A tryptophan on a loop of the target, the chagasin-family (I42) proteinase inhibitor from Spirosoma, was the landmark of the site addressed by this nanobody. All structures and binding effects described here came from computation, not from measurement.

Target sequence: MNLGLLLHIVLSCTNLMPPEDSVRRVRQGEVFTISLPSSIGTGYTWQLARPADSTHLTFMSKRYIAANDLDGGPGTDQFTFRAVKKGRVRLRFQYVRPWEKTLPKDTRYQTFSITIF

Starting nanobody: QVQLQESGGGLVQAGGSLRLSCAASGRISDSFIRAWFRQTPGKEREFVAAIWWEIGATLYADSVKGRLTISRGNAKNTVSLQMNVLKPDDTAVYYCAAFSLTAELYKPYWGQGTQVTVSS

Numbering runs sequentially along each chain, not by an antibody scheme. Initially, target Trp99 lay among binder Phe37 and Phe47 (framework), Ala50, Trp52 and Leu59 (CDR2), and Phe99 (CDR3). CDR2 also met target Ile40, while CDR3 reached the strand carrying target Gln47 and Leu48. Each step mutated the parent, meaning the best binder design so far.

## Step 1

CDR3 received glycine in place of Thr102, glutamine in place of Glu104 and isoleucine in place of Leu105. This was a predicted gain and became the parent. Gln104 kept the hydrogen bond to target Ala52 and added a backbone-to-backbone bond with target Leu48, while Ile105 stayed against target Arg50 and Pro51. Glycine's flexibility may have helped the backbones pair.

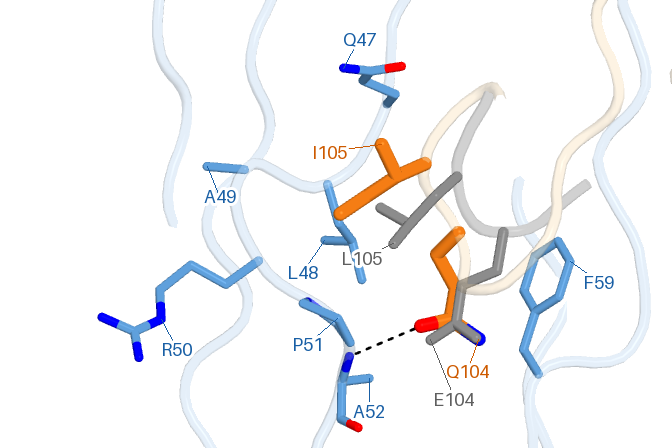
Glutamine in place of Glu104 and isoleucine in place of Leu105 (old gray, new orange), with target Leu48, Arg50 and Pro51 (blue). Here and below, any dashes link polar atoms that lie close in one sampled model; a bond that most other predictions lack is treated as absent in the text.

## Step 2

Histidine in place of Trp52 and isoleucine in place of Tyr106 were predicted to improve binding and were kept. His52 held target Ile40 but left Gly43. Ile106 gave up target Thr45 and Lys62, retaining Gln47 and Pro98. The backbone of binder Leu101 now bonded to target Lys62, perhaps compensating for the lost tyrosine bond.

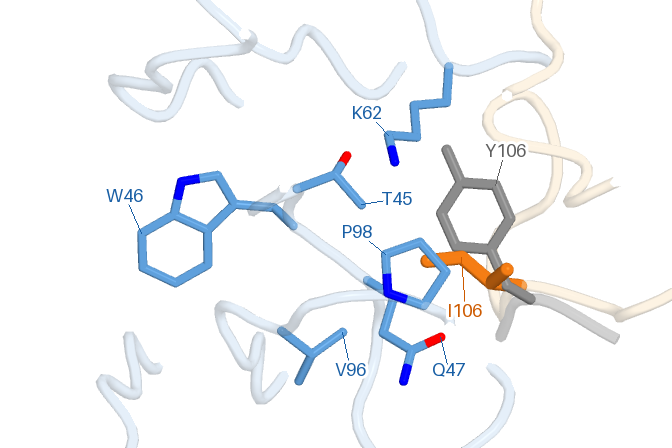
Isoleucine in place of Tyr106, with target Gln47, Lys62 and Pro98.

## Step 3

Threonine in place of Ile55, arginine in place of Ile105 and proline in place of Ile106 gave a predicted loss. Proline, which has no amide hydrogen, lost the backbone bond to target Gln47, and Thr55 in CDR2 left target Ile40. New bonds from Arg105 to the target backbone apparently did not make up for this.

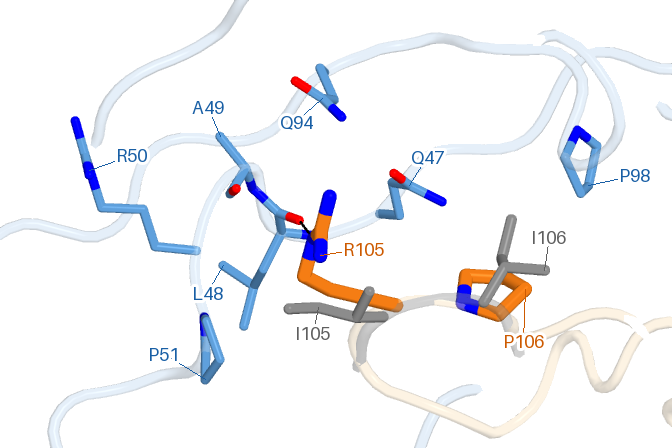
Arginine in place of Ile105 and proline in place of Ile106, with target Gln47, Leu48 and Ala49.

## Step 4

With threonine in place of Ile105 and leucine in place of Ile106, the design was expected to be a much weaker binder. Thr105 lost target Leu48 and Pro51, and Leu106 lost the backbone bond to target Gln47. Reduced nonpolar surface and altered branching may both have mattered.

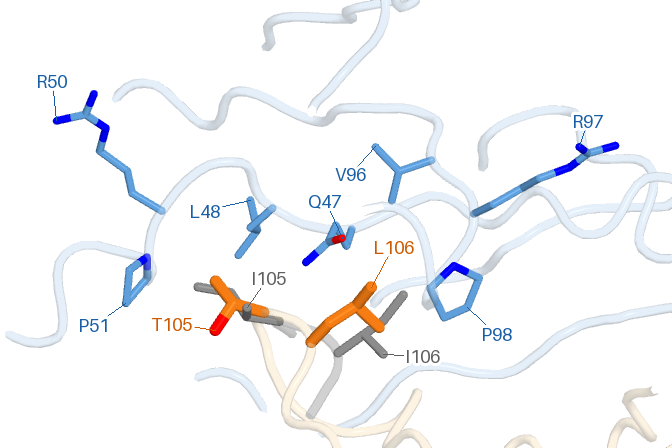
Threonine in place of Ile105 and leucine in place of Ile106, with target Gln47, Arg50 and Pro98.

## Step 5

Isoleucine in place of Ala57 and leucine in place of Ala103 were predicted to be advantageous and were carried forward. Both alanines had only grazed the target. Ile57 in CDR2 now reached target Asp71 and Gly72. Leu103 settled among target Leu48, Phe59, Phe79 and Phe81, taking over the backbone pairing with Leu48 from binder Gln104. Covering that hydrophobic patch plausibly helped, though neither mutation was tested alone.

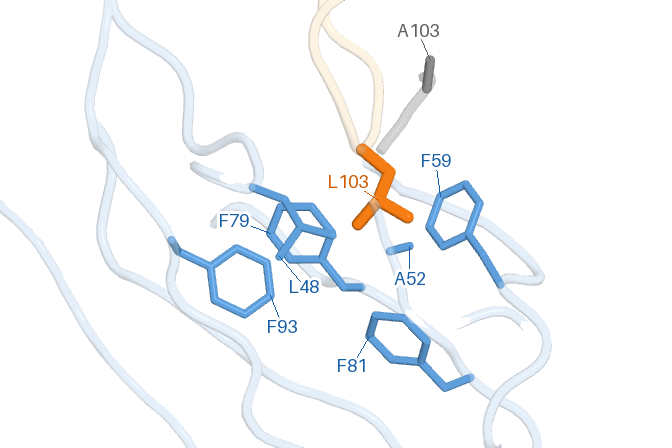
Leucine in place of Ala103, with target Leu48, Phe59, Phe79 and Phe81.

## Step 6

Threonine in place of Phe99 and tyrosine in place of Ile105 were predicted to be severely damaging. The complex could not be modelled reliably, so no new contacts could explain the result. Removing the ring that had rested on target Pro98 and Trp99 was one possible cause.

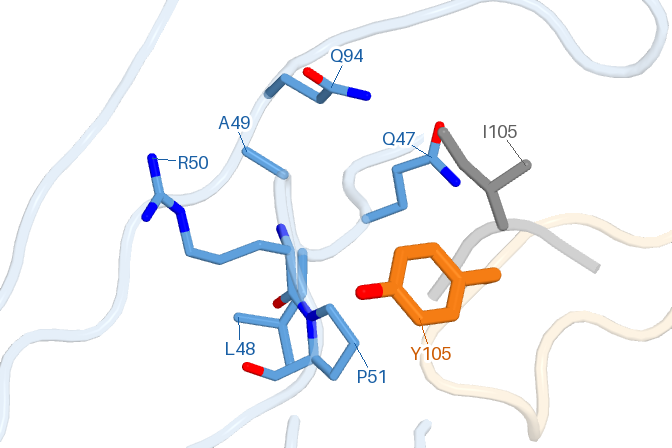
Tyrosine in place of Ile105, with target Gln47, Arg50 and Gln94.

## Step 7

A large predicted loss followed isoleucine in place of His52, leucine in place of Gly102 and asparagine in place of Leu103. The binder shifted, and polar Asn103 abandoned the hydrophobic patch. Hydrogen bonds from the three mutated positions to target Ile40, Gln47 and Leu48 all disappeared.

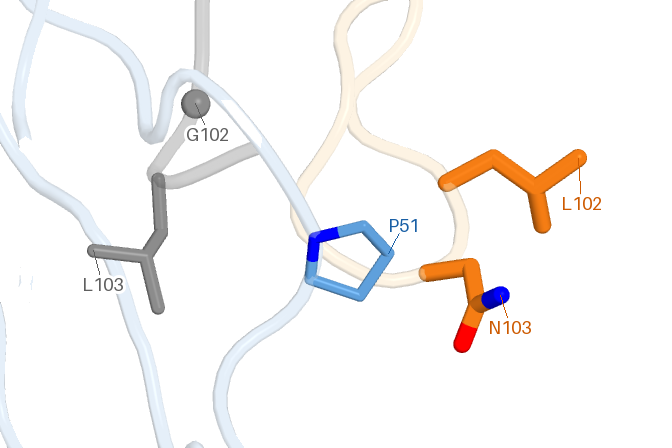
Leucine in place of Gly102 and asparagine in place of Leu103, with target Pro51 and the old binder overlaid on the new pose.

## Step 8

Tyrosine in place of Phe99, with isoleucine in place of both Ser100 and Leu103, was predicted to impair binding greatly. Tyr99 kept the same partners, but binder positions 100 and 102 lost their bonds to target Gln47. Ile103 scarcely reached the target, suggesting that shape mattered as well as hydrophobicity.

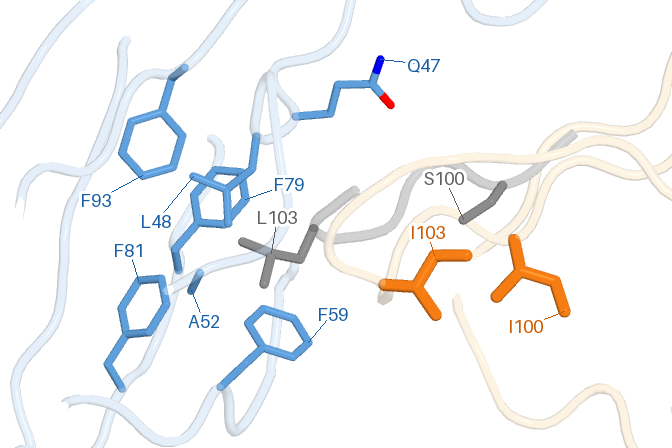
Isoleucine in place of Ser100 and Leu103, with target Gln47, Leu48 and Phe59.

## Step 9

Tyrosine in place of Ile33, histidine in place of Ile55 and tryptophan in place of Phe99 were expected to make a far weaker binder. Tyr33 in CDR1 traded target Trp99 for a bond to the Ile40 backbone, and the new tryptophan bonded to target Pro98. However, the binder moved and CDR3 lost bonds to target Gln47, possibly because the larger rings crowded the interface.

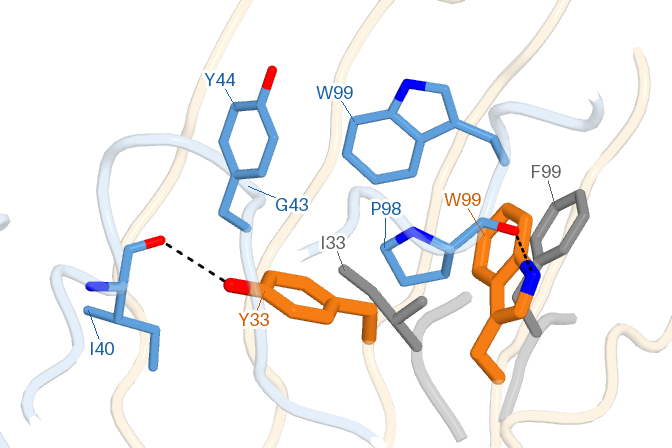
Tryptophan in place of Phe99 and tyrosine in place of Ile33, with target Ile40, Pro98 and Trp99.

## Step 10

Asparagine in place of Leu101, aspartate in place of Gly102 and tryptophan in place of Leu103 brought a large predicted loss. The contacts explained little of it: Asn101 added bonds to target Thr45 and Lys62, and Trp103 occupied the hydrophobic patch, although binder Gln104 lost its bond to target Ala52.

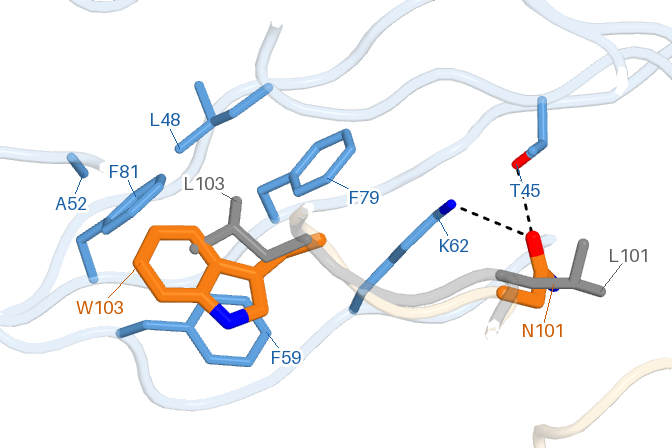
Tryptophan in place of Leu103 and asparagine in place of Leu101, with target Thr45, Phe59 and Lys62.

## Step 11

Glutamate in place of Leu59, alanine in place of Ser100 and phenylalanine in place of Gln104 were predicted to be highly damaging. Glu59 set a charge against target Trp99, probably a costly burial. Phe104 touched target Pro51 but lost the bond to Ala52, and CDR3 shed backbone bonds to target Gln47 and Lys62.

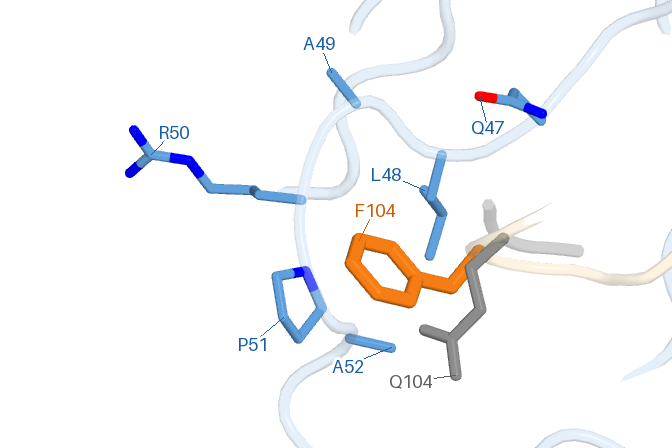
Phenylalanine in place of Gln104, with target Pro51 and Ala52.

## Step 12

A weaker binder was expected from valine in place of Ile57, alanine in place of Leu103 and glutamate in place of Gln104. Val57 exchanged target Asp71 and Gly72 for Gly41, and Ala103 vacated the hydrophobic patch. Binder Glu104 and Ile105 regained packing around target Pro51, seemingly too little to compensate.

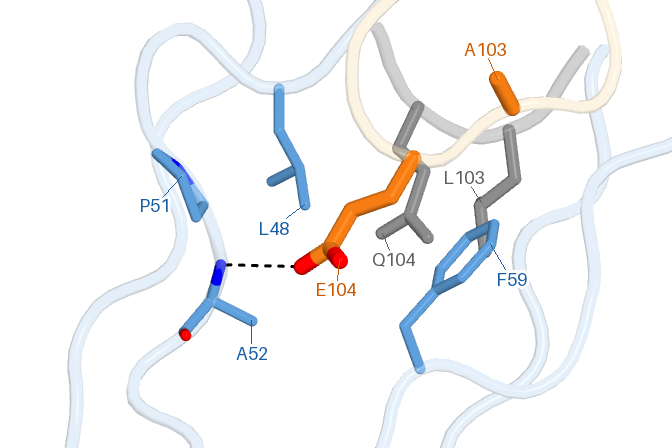
Alanine in place of Leu103 and glutamate in place of Gln104, with target Leu48, Pro51 and Phe59 and the old binder overlaid on the new pose.

## Step 13

Phenylalanine in place of Ile55, glutamate in place of Gly102 and histidine in place of Ile105 were predicted to impair binding. Phe55 gained packing against target Ile40, Tyr64 and Ala66. Binder positions 100 and 102, however, lost their bonds to target Gln47, and binder Ile33 left target Trp99, which may have outweighed that addition.

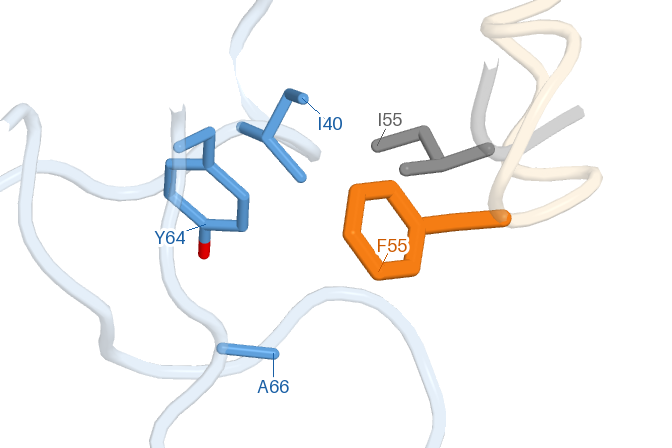
Phenylalanine in place of Ile55, with target Ile40, Tyr64 and Ala66.

## Step 14

Glycine in place of Ile33, alanine in place of Ser100 and arginine in place of Gly102 produced a predicted loss. None of the new residues held a stable contact, the pose changed, and backbone pairing with target Leu48 passed from binder Leu103 to Gln104. Removing a side chain from target Trp99 may have contributed.

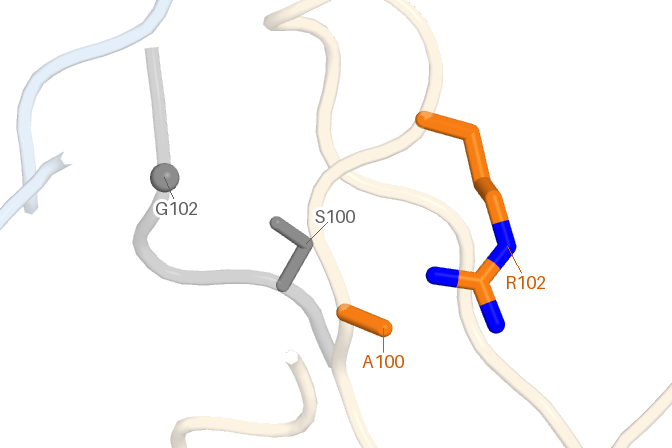
Arginine in place of Gly102 and alanine in place of Ser100, with the old binder overlaid on the new pose.

## Step 15

Leucine in place of Ile33, tyrosine in place of His52 and aspartate in place of Ser100 were expected to give a stronger binder, which became the parent. Leu33 stayed on target Trp99. Tyr52 lay against target Ile40 and Gly41 and bonded to the backbones of Gly41 and Gly43, a plausible source of the gain because glycines leave the main chain accessible. Asp100 made no lasting contact and Gly102 lost its bond to target Gln47, while binder Gln104 again paired with target Leu48.

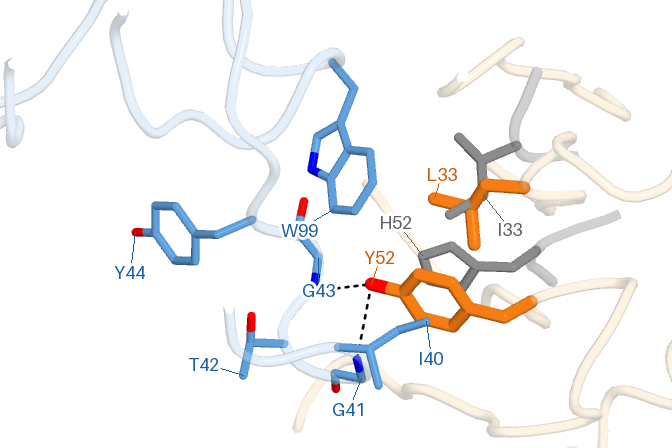
Tyrosine in place of His52 and leucine in place of Ile33, with target Ile40, Gly41, Gly43 and Trp99.

## Step 16

Phenylalanine in place of Tyr52 and glycine in place of Gln104 were predicted to be damaging. Lacking the hydroxyl, Phe52 lost the bonds to target Gly41 and Gly43. Gly104 kept its backbone pairing but lost packing against target Leu48 and Phe59 and the bond to Ala52. Either mutation could have been responsible.

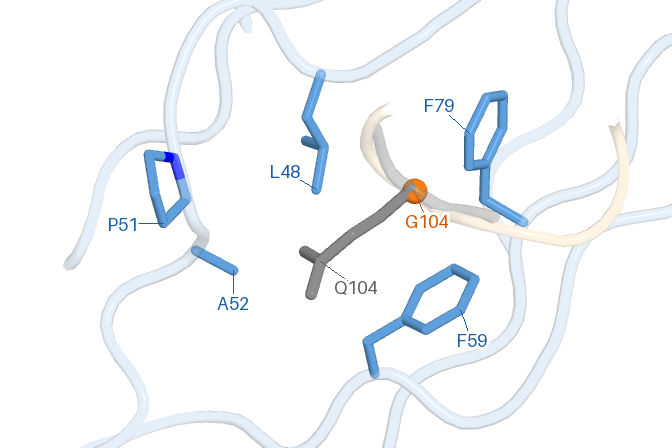
Glycine in place of Gln104, with target Leu48, Ala52 and Phe59.

## Step 17

Isoleucine in place of Leu59, aspartate in place of Gly102 and tyrosine in place of Gln104 led to a large predicted loss. Ile59 left target Trp99 for Thr42, and Asp102 only skimmed the surface. Tyr104 reached target Phe79 but lost the bond to Ala52. The extra aromatic contact apparently could not offset these changes.

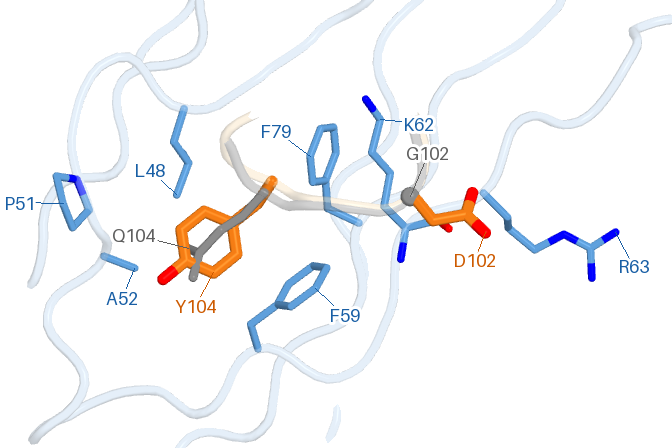
Tyrosine in place of Gln104 and aspartate in place of Gly102, with target Leu48, Phe59, Lys62 and Phe79.

## The resulting design

The best design came from step 15 and also carried the surviving mutations of steps 1, 2 and 5. It was predicted to bind far better than the starting nanobody, with a confidently modelled interface.

Final sequence: QVQLQESGGGLVQAGGSLRLSCAASGRISDSFLRAWFRQTPGKEREFVAAIYWEIGITLYADSVKGRLTISRGNAKNTVSLQMNVLKPDDTAVYYCAAFDLGLQIIKPYWGQGTQVTVSS

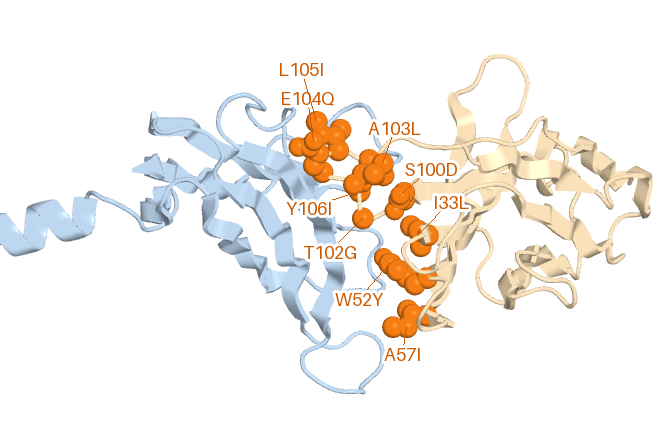
The final complex, with the target pale blue, the binder pale orange and side chains that differ from the start as orange spheres.

The predictions favored a nonpolar enclosure for target Trp99, formed by binder Leu33, Phe37, Phe47, Leu59 and Phe99. At the target's glycine-rich loop they favored a ring with a hydroxyl, binder Tyr52, with isoleucines nearby at 55 and 57. In CDR3 they favored Gln104, which combined packing with hydrogen bonds, and nonpolar Ile105 and Ile106, in a loop whose backbone bonded to target Gln47, Leu48 and Lys62. Every design replacing binder Gly102 or Leu103 fared worse, although neither made steady contact in the final model.

The predictions disfavored designs with a charge or larger rings beside target Trp99, proline or leucine at binder 106, or a residue at 104 that lost the bond to target Ala52. Because mutations always came in groups, these preferences remained inferences, and added contacts alone did not ensure a predicted gain.